# Side-chain swaps in a minibinder against bacterial dUTP diphosphatase

Our target was a bacterial dUTP diphosphatase: MNKIAQFEKVSYEEFYKDWLKTFPNGTRDIAEIYNAIKLPRRATKGSAGYDFYTPIDLKLAPQETVLIPTGIRVKMEEDYVLMLFPRSGLGFKYRLQMNNTVGIIDSDYYHADNEGHIFCKLTNDTNENKTVEIANGQGMLQGIFVSFGITVDDEVGAVRTGGFGSTTK

Our starting binder was: GEEELKREAREVVEEANRLVRYQENPIFNDKHRAILNRIESMLIRVVSYIKRTGSKDEELIDLAIKLPILADFYEYLRRKEEKRRQ

Here is the predicted structure of the unmutated complex.
């Protein structure tokens, strides 16, 4: 099994800045939240998915959307992509959805101006009028590393410097 | 000079983040205490230099913003450990 990536926390100053932008009216101690961040891990030796843990208690009413700065970044080999999904149990039981269906984390995102800070945007898309609750430290997403190819005529030379979601001109 | 001060401050910020980048729920120890002391000392030096010289160097001003943020995190860790021992 190839070892091709390493998870890290973003710097505290980057997390602090991103958390304040995301939750400008929040009253929680950001240092406490950052200290609670757990690095992604596989649940079992046979699992492909790396669990991403919520650093706070989440409570999503029906149709409610939350954006969570995860505090996580990943350094990975350039021919791999990290694909992010809701935890299967949460999707199955509650129809918890990622707003972009599947999160795509490119290897060059690590070098972005925001240090490659991974954000999670989730919507409770229930058709059963159920509230989703995820306790601090429990998994909210899973990530899978996938190898990929490029076209034979690939000519891209641009270097990523933008923040989350800023790869367009 | 200014370039030496920036290099030293950059090194403190980088080490402070390197120490916690791979740690989950760290327990405040002698390494954290040493880094906190360096952050506080460096903050005084950077702020004093800016006040004395009127420097508008963008990196130095950015470091002056980062140092107190990092100090607050390390102070959180210290206070948490003090409460645990009580």
């Amino acid at each position: 099994m190839n070892k091709i990536a390493q998870f890290e926390k973003v710097s505290y100053e980057e997390f602090y800045k991103d958390w304040l932008k995301t939750f400008p009216n929040g009253t929680r101690d950001i240092a406490e939240i950052y200290n609670a961040i757990k690095l992604p891990r596989r649940a079992t030796k046979g699992s492909a998915g790396y669990d991403f843990y919520t650093p706070i208690d989440l409570k999503l009413a029906p149709q409610e959307t939350v954006l969570i700065p995860t505090g996580i970044r990943v350094k990975m080999e350039e021919d791999y992509v990290l694909m992010l999904f809701p935890r299967s149990g949460l999707g199955f039981k509650y129809r918890l959805q990622m707003n972009n269906t599947v999160g795509i984390i490119d290897s060059d995102y690590y070098h972005a101006d925001n240090e490659g800070h991974i954000f999670c945007k989730l919507t409770n898309d229930t058709n059963e009028n159920k509230t989703v609750e995820i306790a601090n430290g429990q998994g909210m997403l899973q990530g899978i590393f996938v190898s990929f190819g490029i076209t034979v005529d690939d000519e891209v030379g641009a270097v990523r410097t933008g923040g989350f979601g800023s790869t367009t001109k | 000079g200014e370039e030496e001060l920036k290099r030293e401050a950059r090194e403190v910020v980088e080490e402070a983040n390197r120490l916690v980048r791979y740690q989950e729920n760290p327990i405040f120890n002698d390494k954290h205490r040493a880094i906190l002391n360096r952050i506080e000392s460096m903050l005084i030096r950077v702020v004093s230099y800016i006040k004395r010289t009127g420097s508008k160097d963008e990196e130095l001003i950015d470091l002056a913003i980062k140092l107190p943020i990092l100090a607050d995190f390390y102070e959180y860790l210290r206070r948490k450990e003090e409460k645990r021992r009580q």

Every structure and every effect on binding here was predicted by computer rather than measured.

## F73Q

We began with F73Q, in the binder's third helix, where phenylalanine lay against target Y12, A31, Y34 and N35. In this variant, predicted recognition of the target was poorer than in the starting design, which remained our baseline. Glutamine reached only Y12 and Y34, suggesting that this patch preferred a broad, nonpolar ring.

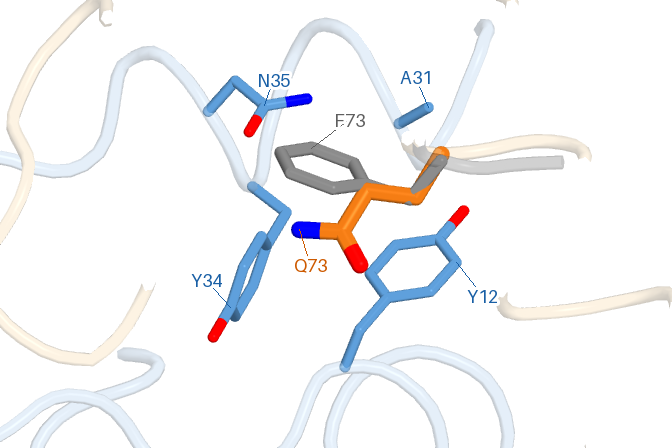
F73Q beside target Y12, A31, Y34 and N35, with the old side chain gray, the new one orange and target residues blue. Here and below, any dashes link polar atoms that lie close in one sampled model; the text counts only contacts that most of the models share.

## R21L

Next came R21L, in the loop after the binder's first helix. Arginine formed a salt bridge with target E8 and hydrogen bonds with the backbone of target K9. Once this swap was made, the binder was predicted to bind more loosely, so we kept arginine. Leucine rested against K9 without those polar bonds, whose loss probably explained the decline.

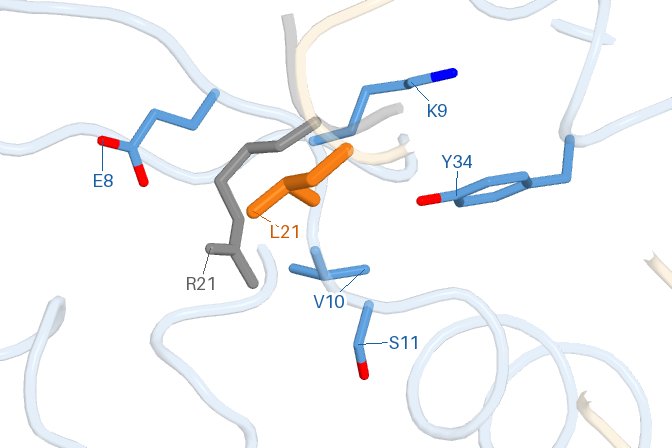
R21L with target E8, K9, V10, S11 and Y34.

## I69L

Back in the third helix, I69L replaced an isoleucine touching target Y12, E13 and Y16. The variant's predicted affinity increased, and it became the baseline. Leucine had the same neighbors, so the contacts alone did not explain the gain. Perhaps its branching fitted better, or its greater preference for helices helped.

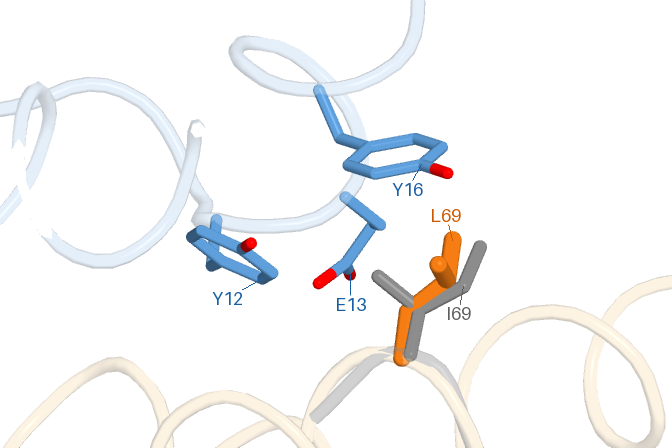
I69L against target Y12, E13 and Y16.

## R18E + Y22M

Here two swaps came together. Binder R18 had no lasting target contact, while Y22, in the loop, touched target Q6 and hydrogen-bonded to E8. The variant showed better predicted binding, and both swaps were carried forward.

E18 also stayed out of contact. Methionine gave up the hydrogen bond but lay along target Q6 and E8 and reached L39. That nonpolar contact may have helped, although neither swap was tested alone.

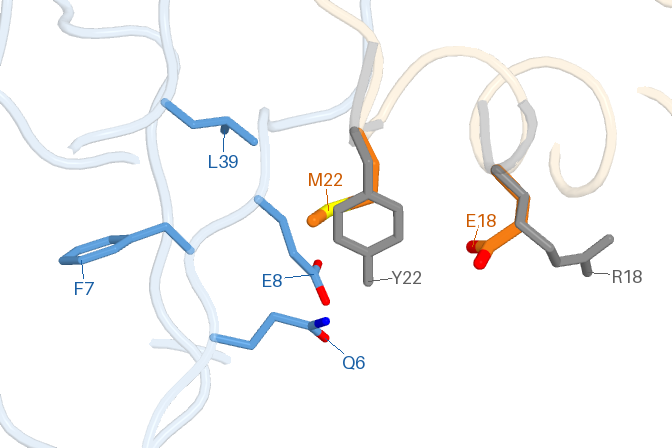
R18E + Y22M with target Q6, F7, E8 and L39.

## N17L + R21E + L69Q + Y76F

Binder N17, in the first helix, touched target S11 and hydrogen-bonded to E13 and the Y12 backbone. Binder R21 paired with target E8, L69 met target Y12, E13 and Y16, and Y76 covered target A31, E32 and N35. With all four swapped, predicted recognition was far poorer than in the baseline, which we retained.

The binder could not be placed reliably, leaving no new contacts to read. Glutamate near target E8 could have been repelled, but we could not blame any single swap.

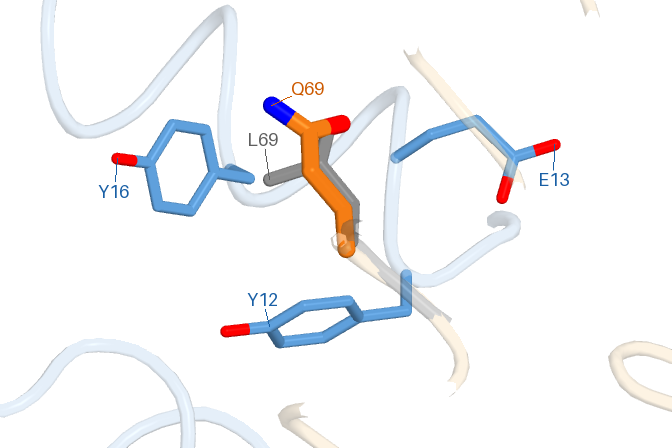
L69Q, overlaid on the earlier design's pose, with target Y12, E13 and Y16.

## E24L

The binder's loop glutamate E24 touched target K38, hydrogen-bonded to the L39 backbone and formed a salt bridge with R41. Once it became leucine, the binder was predicted to bind far more loosely, and the swap was dropped.

Leucine only grazed target I37 and K38, and backbone hydrogen bonds from binder V20 and R21 to target K9 disappeared. The acidic group apparently anchored more of the loop than its own position.

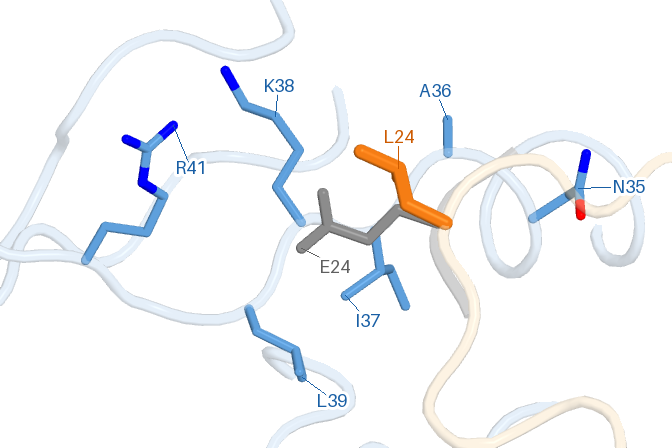
E24L near target I37, K38, L39 and R41.

## L69Y

L69Y put an aromatic ring where leucine met target Y12, E13 and Y16. The variant's computed affinity decreased, so leucine stayed. Tyrosine kept those neighbors, but binder N17 lost its hydrogen bonds to target Y12 and E13. The extra bulk may have nudged the surfaces out of alignment.

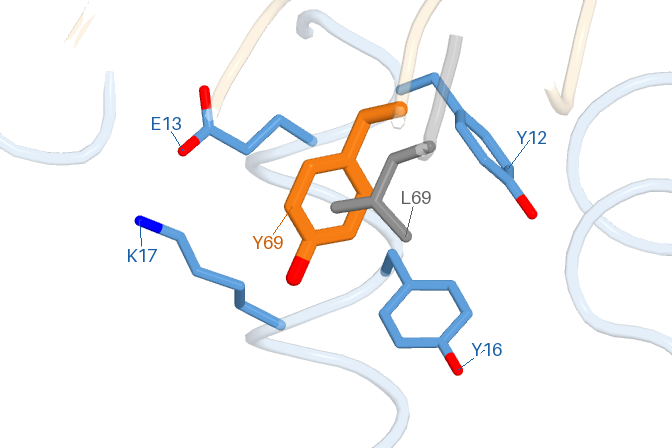
L69Y beside target Y12, E13, Y16 and K17.

## N17V + V20K + R21A + E24F

These swaps spanned the first helix and the loop. Binder N17 hydrogen-bonded to target Y12 and E13, V20 and R21 to target K9, and E24 to target L39. R21 and E24 also supplied salt bridges. The variant showed far poorer predicted binding and was set aside.

No dependable arrangement of the complex emerged. Removing so many polar partners was a plausible cause, though their effects could not be separated.

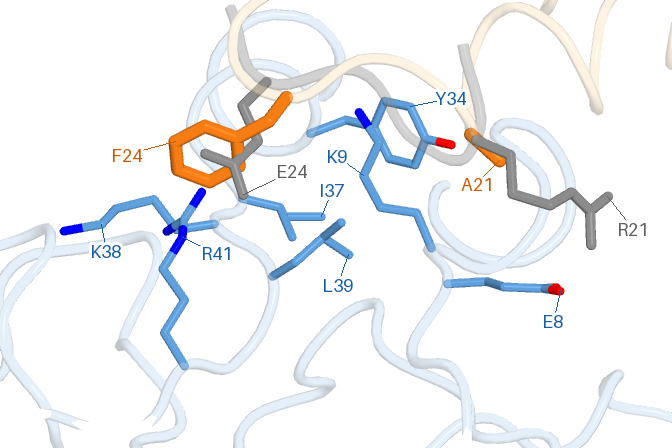
R21A + E24F, overlaid on the earlier design's pose, with target E8, K9, K38, L39 and R41.

## E24D + I44E

This variant shortened the acid facing target K38, L39 and R41, and replaced I44, a second-helix binder residue without sustained target contact. Predicted recognition was about equal to that of the baseline, so neither swap was kept.

Aspartate preserved glutamate's interactions, suggesting that the acidic group mattered more than its reach, and E44 made no stable contact. Nearby, binder R21 gained contact with target K9, while M22 lost target L39.

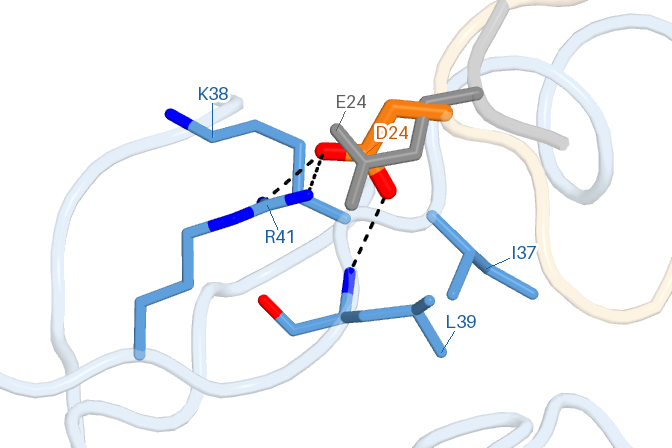
E24D with target I37, K38, L39 and R41.

## I44E

Then we saw I44E alone, replacing that same isoleucine outside the interface. With this swap in place, the binder was predicted to bind about as before, and the baseline stood. Glutamate did not engage the target either, which supported reading E24D as roughly neutral too.

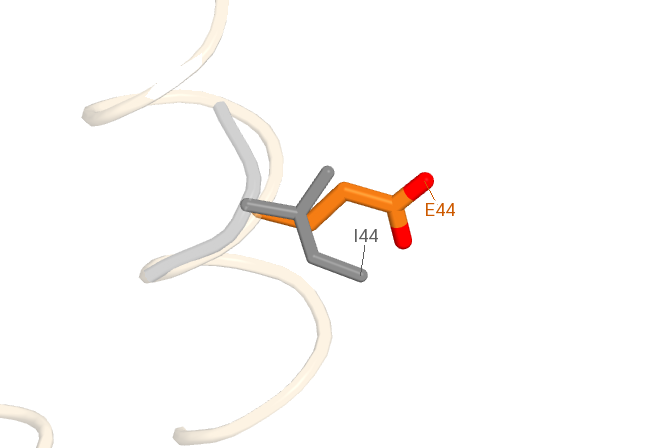
I44E, with no target residue close enough to be drawn.

## Q23E + E24D + L69I + F73L

Binder Q23 made a backbone hydrogen bond to target K9, E24 paired with target R41, and L69 and F73 both leaned on target Y12 and its surroundings. With all four swapped, predicted affinity decreased, and we kept the baseline.

E23, D24 and I69 preserved their positions' contacts, but L73 lost target N35, and binder V20 lost its bond to target K9. Returning to isoleucine probably contributed, given the earlier comparison, and losing the ring may have too.

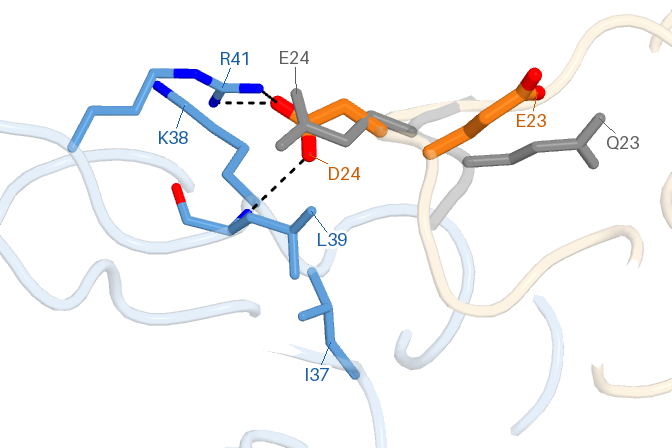
Q23E + E24D with target I37, K38, L39 and R41.

## N17H + K66H + F73Y + L77Y

Before these swaps, binder N17 bonded to target Y12 and E13, K66 touched target E13, F73 covered the patch around target Y34, and L77 brushed target N35. The variant showed far poorer predicted binding and went no further.

H66 and Y77 behaved like their predecessors, and Y73 added a hydrogen bond to target N35. However, H17 lost the bond to the target's Y12 backbone, and binder L69 lost contact with Y12. A disturbed fit there was one possible explanation, with no individual swap isolated.

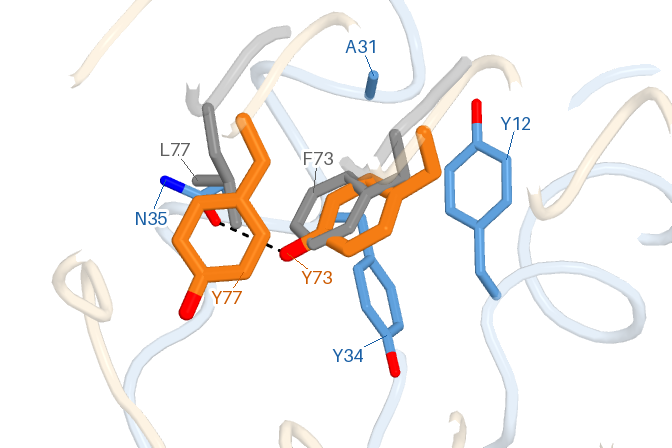
F73Y + L77Y beside target Y12, A31, Y34 and N35.

## M22N

M22N placed a short, polar side chain where methionine stretched across target Q6, E8 and L39. In this variant, predicted recognition was far poorer than in the baseline, so methionine remained. Asparagine merely skimmed that surface, and binder V20 lost its backbone bond to target K9. The position seemed to need a longer side chain.

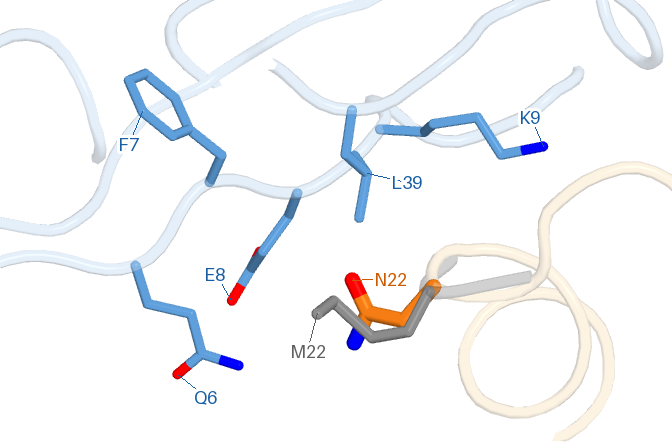
M22N with target Q6, F7, E8, K9 and L39.

## E14R + M22R + E24D + N25D

Binder E14, in the first helix, had no persistent target contact. In the loop, M22 lay across target Q6, E8 and L39, E24 paired with target R41, and N25 hydrogen-bonded to target N35. Once all four were swapped, the binder was predicted to bind more tightly, giving us a new baseline.

R22 lost L39 but kept Q6 and E8, adding a salt bridge to the latter. D24 and D25 preserved the existing bonds, and R14 stayed out of contact. Binder R21 gained contact with target K9 and a salt bridge to E115. Better charge pairing plausibly helped, but the credit belonged to the combination.

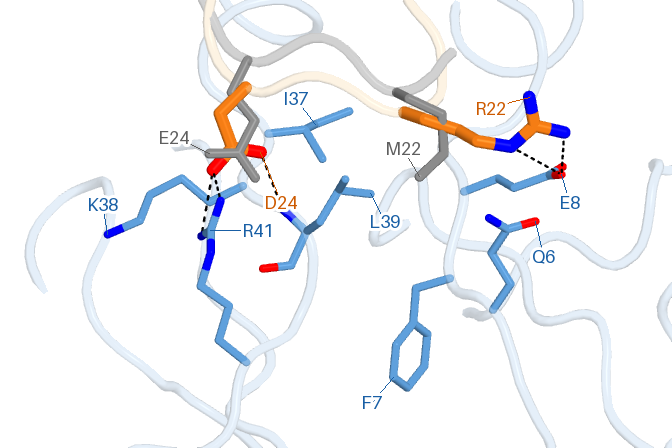
M22R + E24D with target Q6, E8, K38, L39 and R41.

## N17E + L69M

This pair replaced the asparagine bonded to target Y12 and E13 and the leucine against target Y12, E13 and Y16. The variant's predicted affinity decreased sharply, and neither swap was kept.

The binder sat differently. M69 retained its neighbors and added a backbone hydrogen bond to target Y12, but E17 had no stable contact. Repulsion from target E13 may have contributed, although the swaps were not separated.

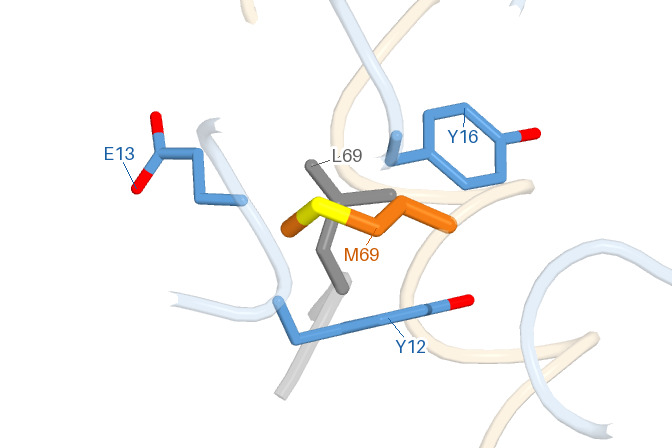
L69M against target Y12, E13 and Y16.

## What the predictions favored

The best design overall was the E14R + M22R + E24D + N25D variant, which also carried I69L and R18E. It had a confidently modelled interface and far better predicted binding than the start.

Its sequence was: GEEELKREAREVVREANELVRRQDDPIFNDKHRAILNRIESMLIRVVSYIKRTGSKDEELIDLAIKLPLLADFYEYLRRKEEKRRQ

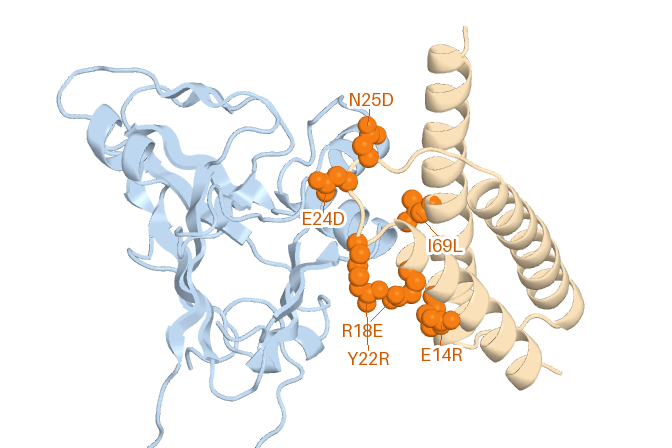
The whole final complex, with the target pale blue, the binder pale orange and side chains that differ from the start as orange spheres.

So what did this target want? In the binder's loop, the predictions favored arginine at 21 facing target E8, a long side chain such as arginine or methionine at 22, and either acid at 24 facing target R41 and the L39 backbone. Backbone hydrogen bonds tied binder positions 20, 21 and 23 to target K9, while asparagine or aspartate at 25 bonded to target N35.

On the binder's helices, they favored leucine at 69 and phenylalanine at 73 around target Y12, flanked by binder K66 and Y76. Asparagine at 17 also looked worth keeping: every variant replacing it fared far worse, though always alongside other swaps.

The predictions argued against leucine in place of the charges at 21 or 24, a short polar residue at 22, isoleucine or a bulky tyrosine at 69, and glutamine in place of the ring at 73.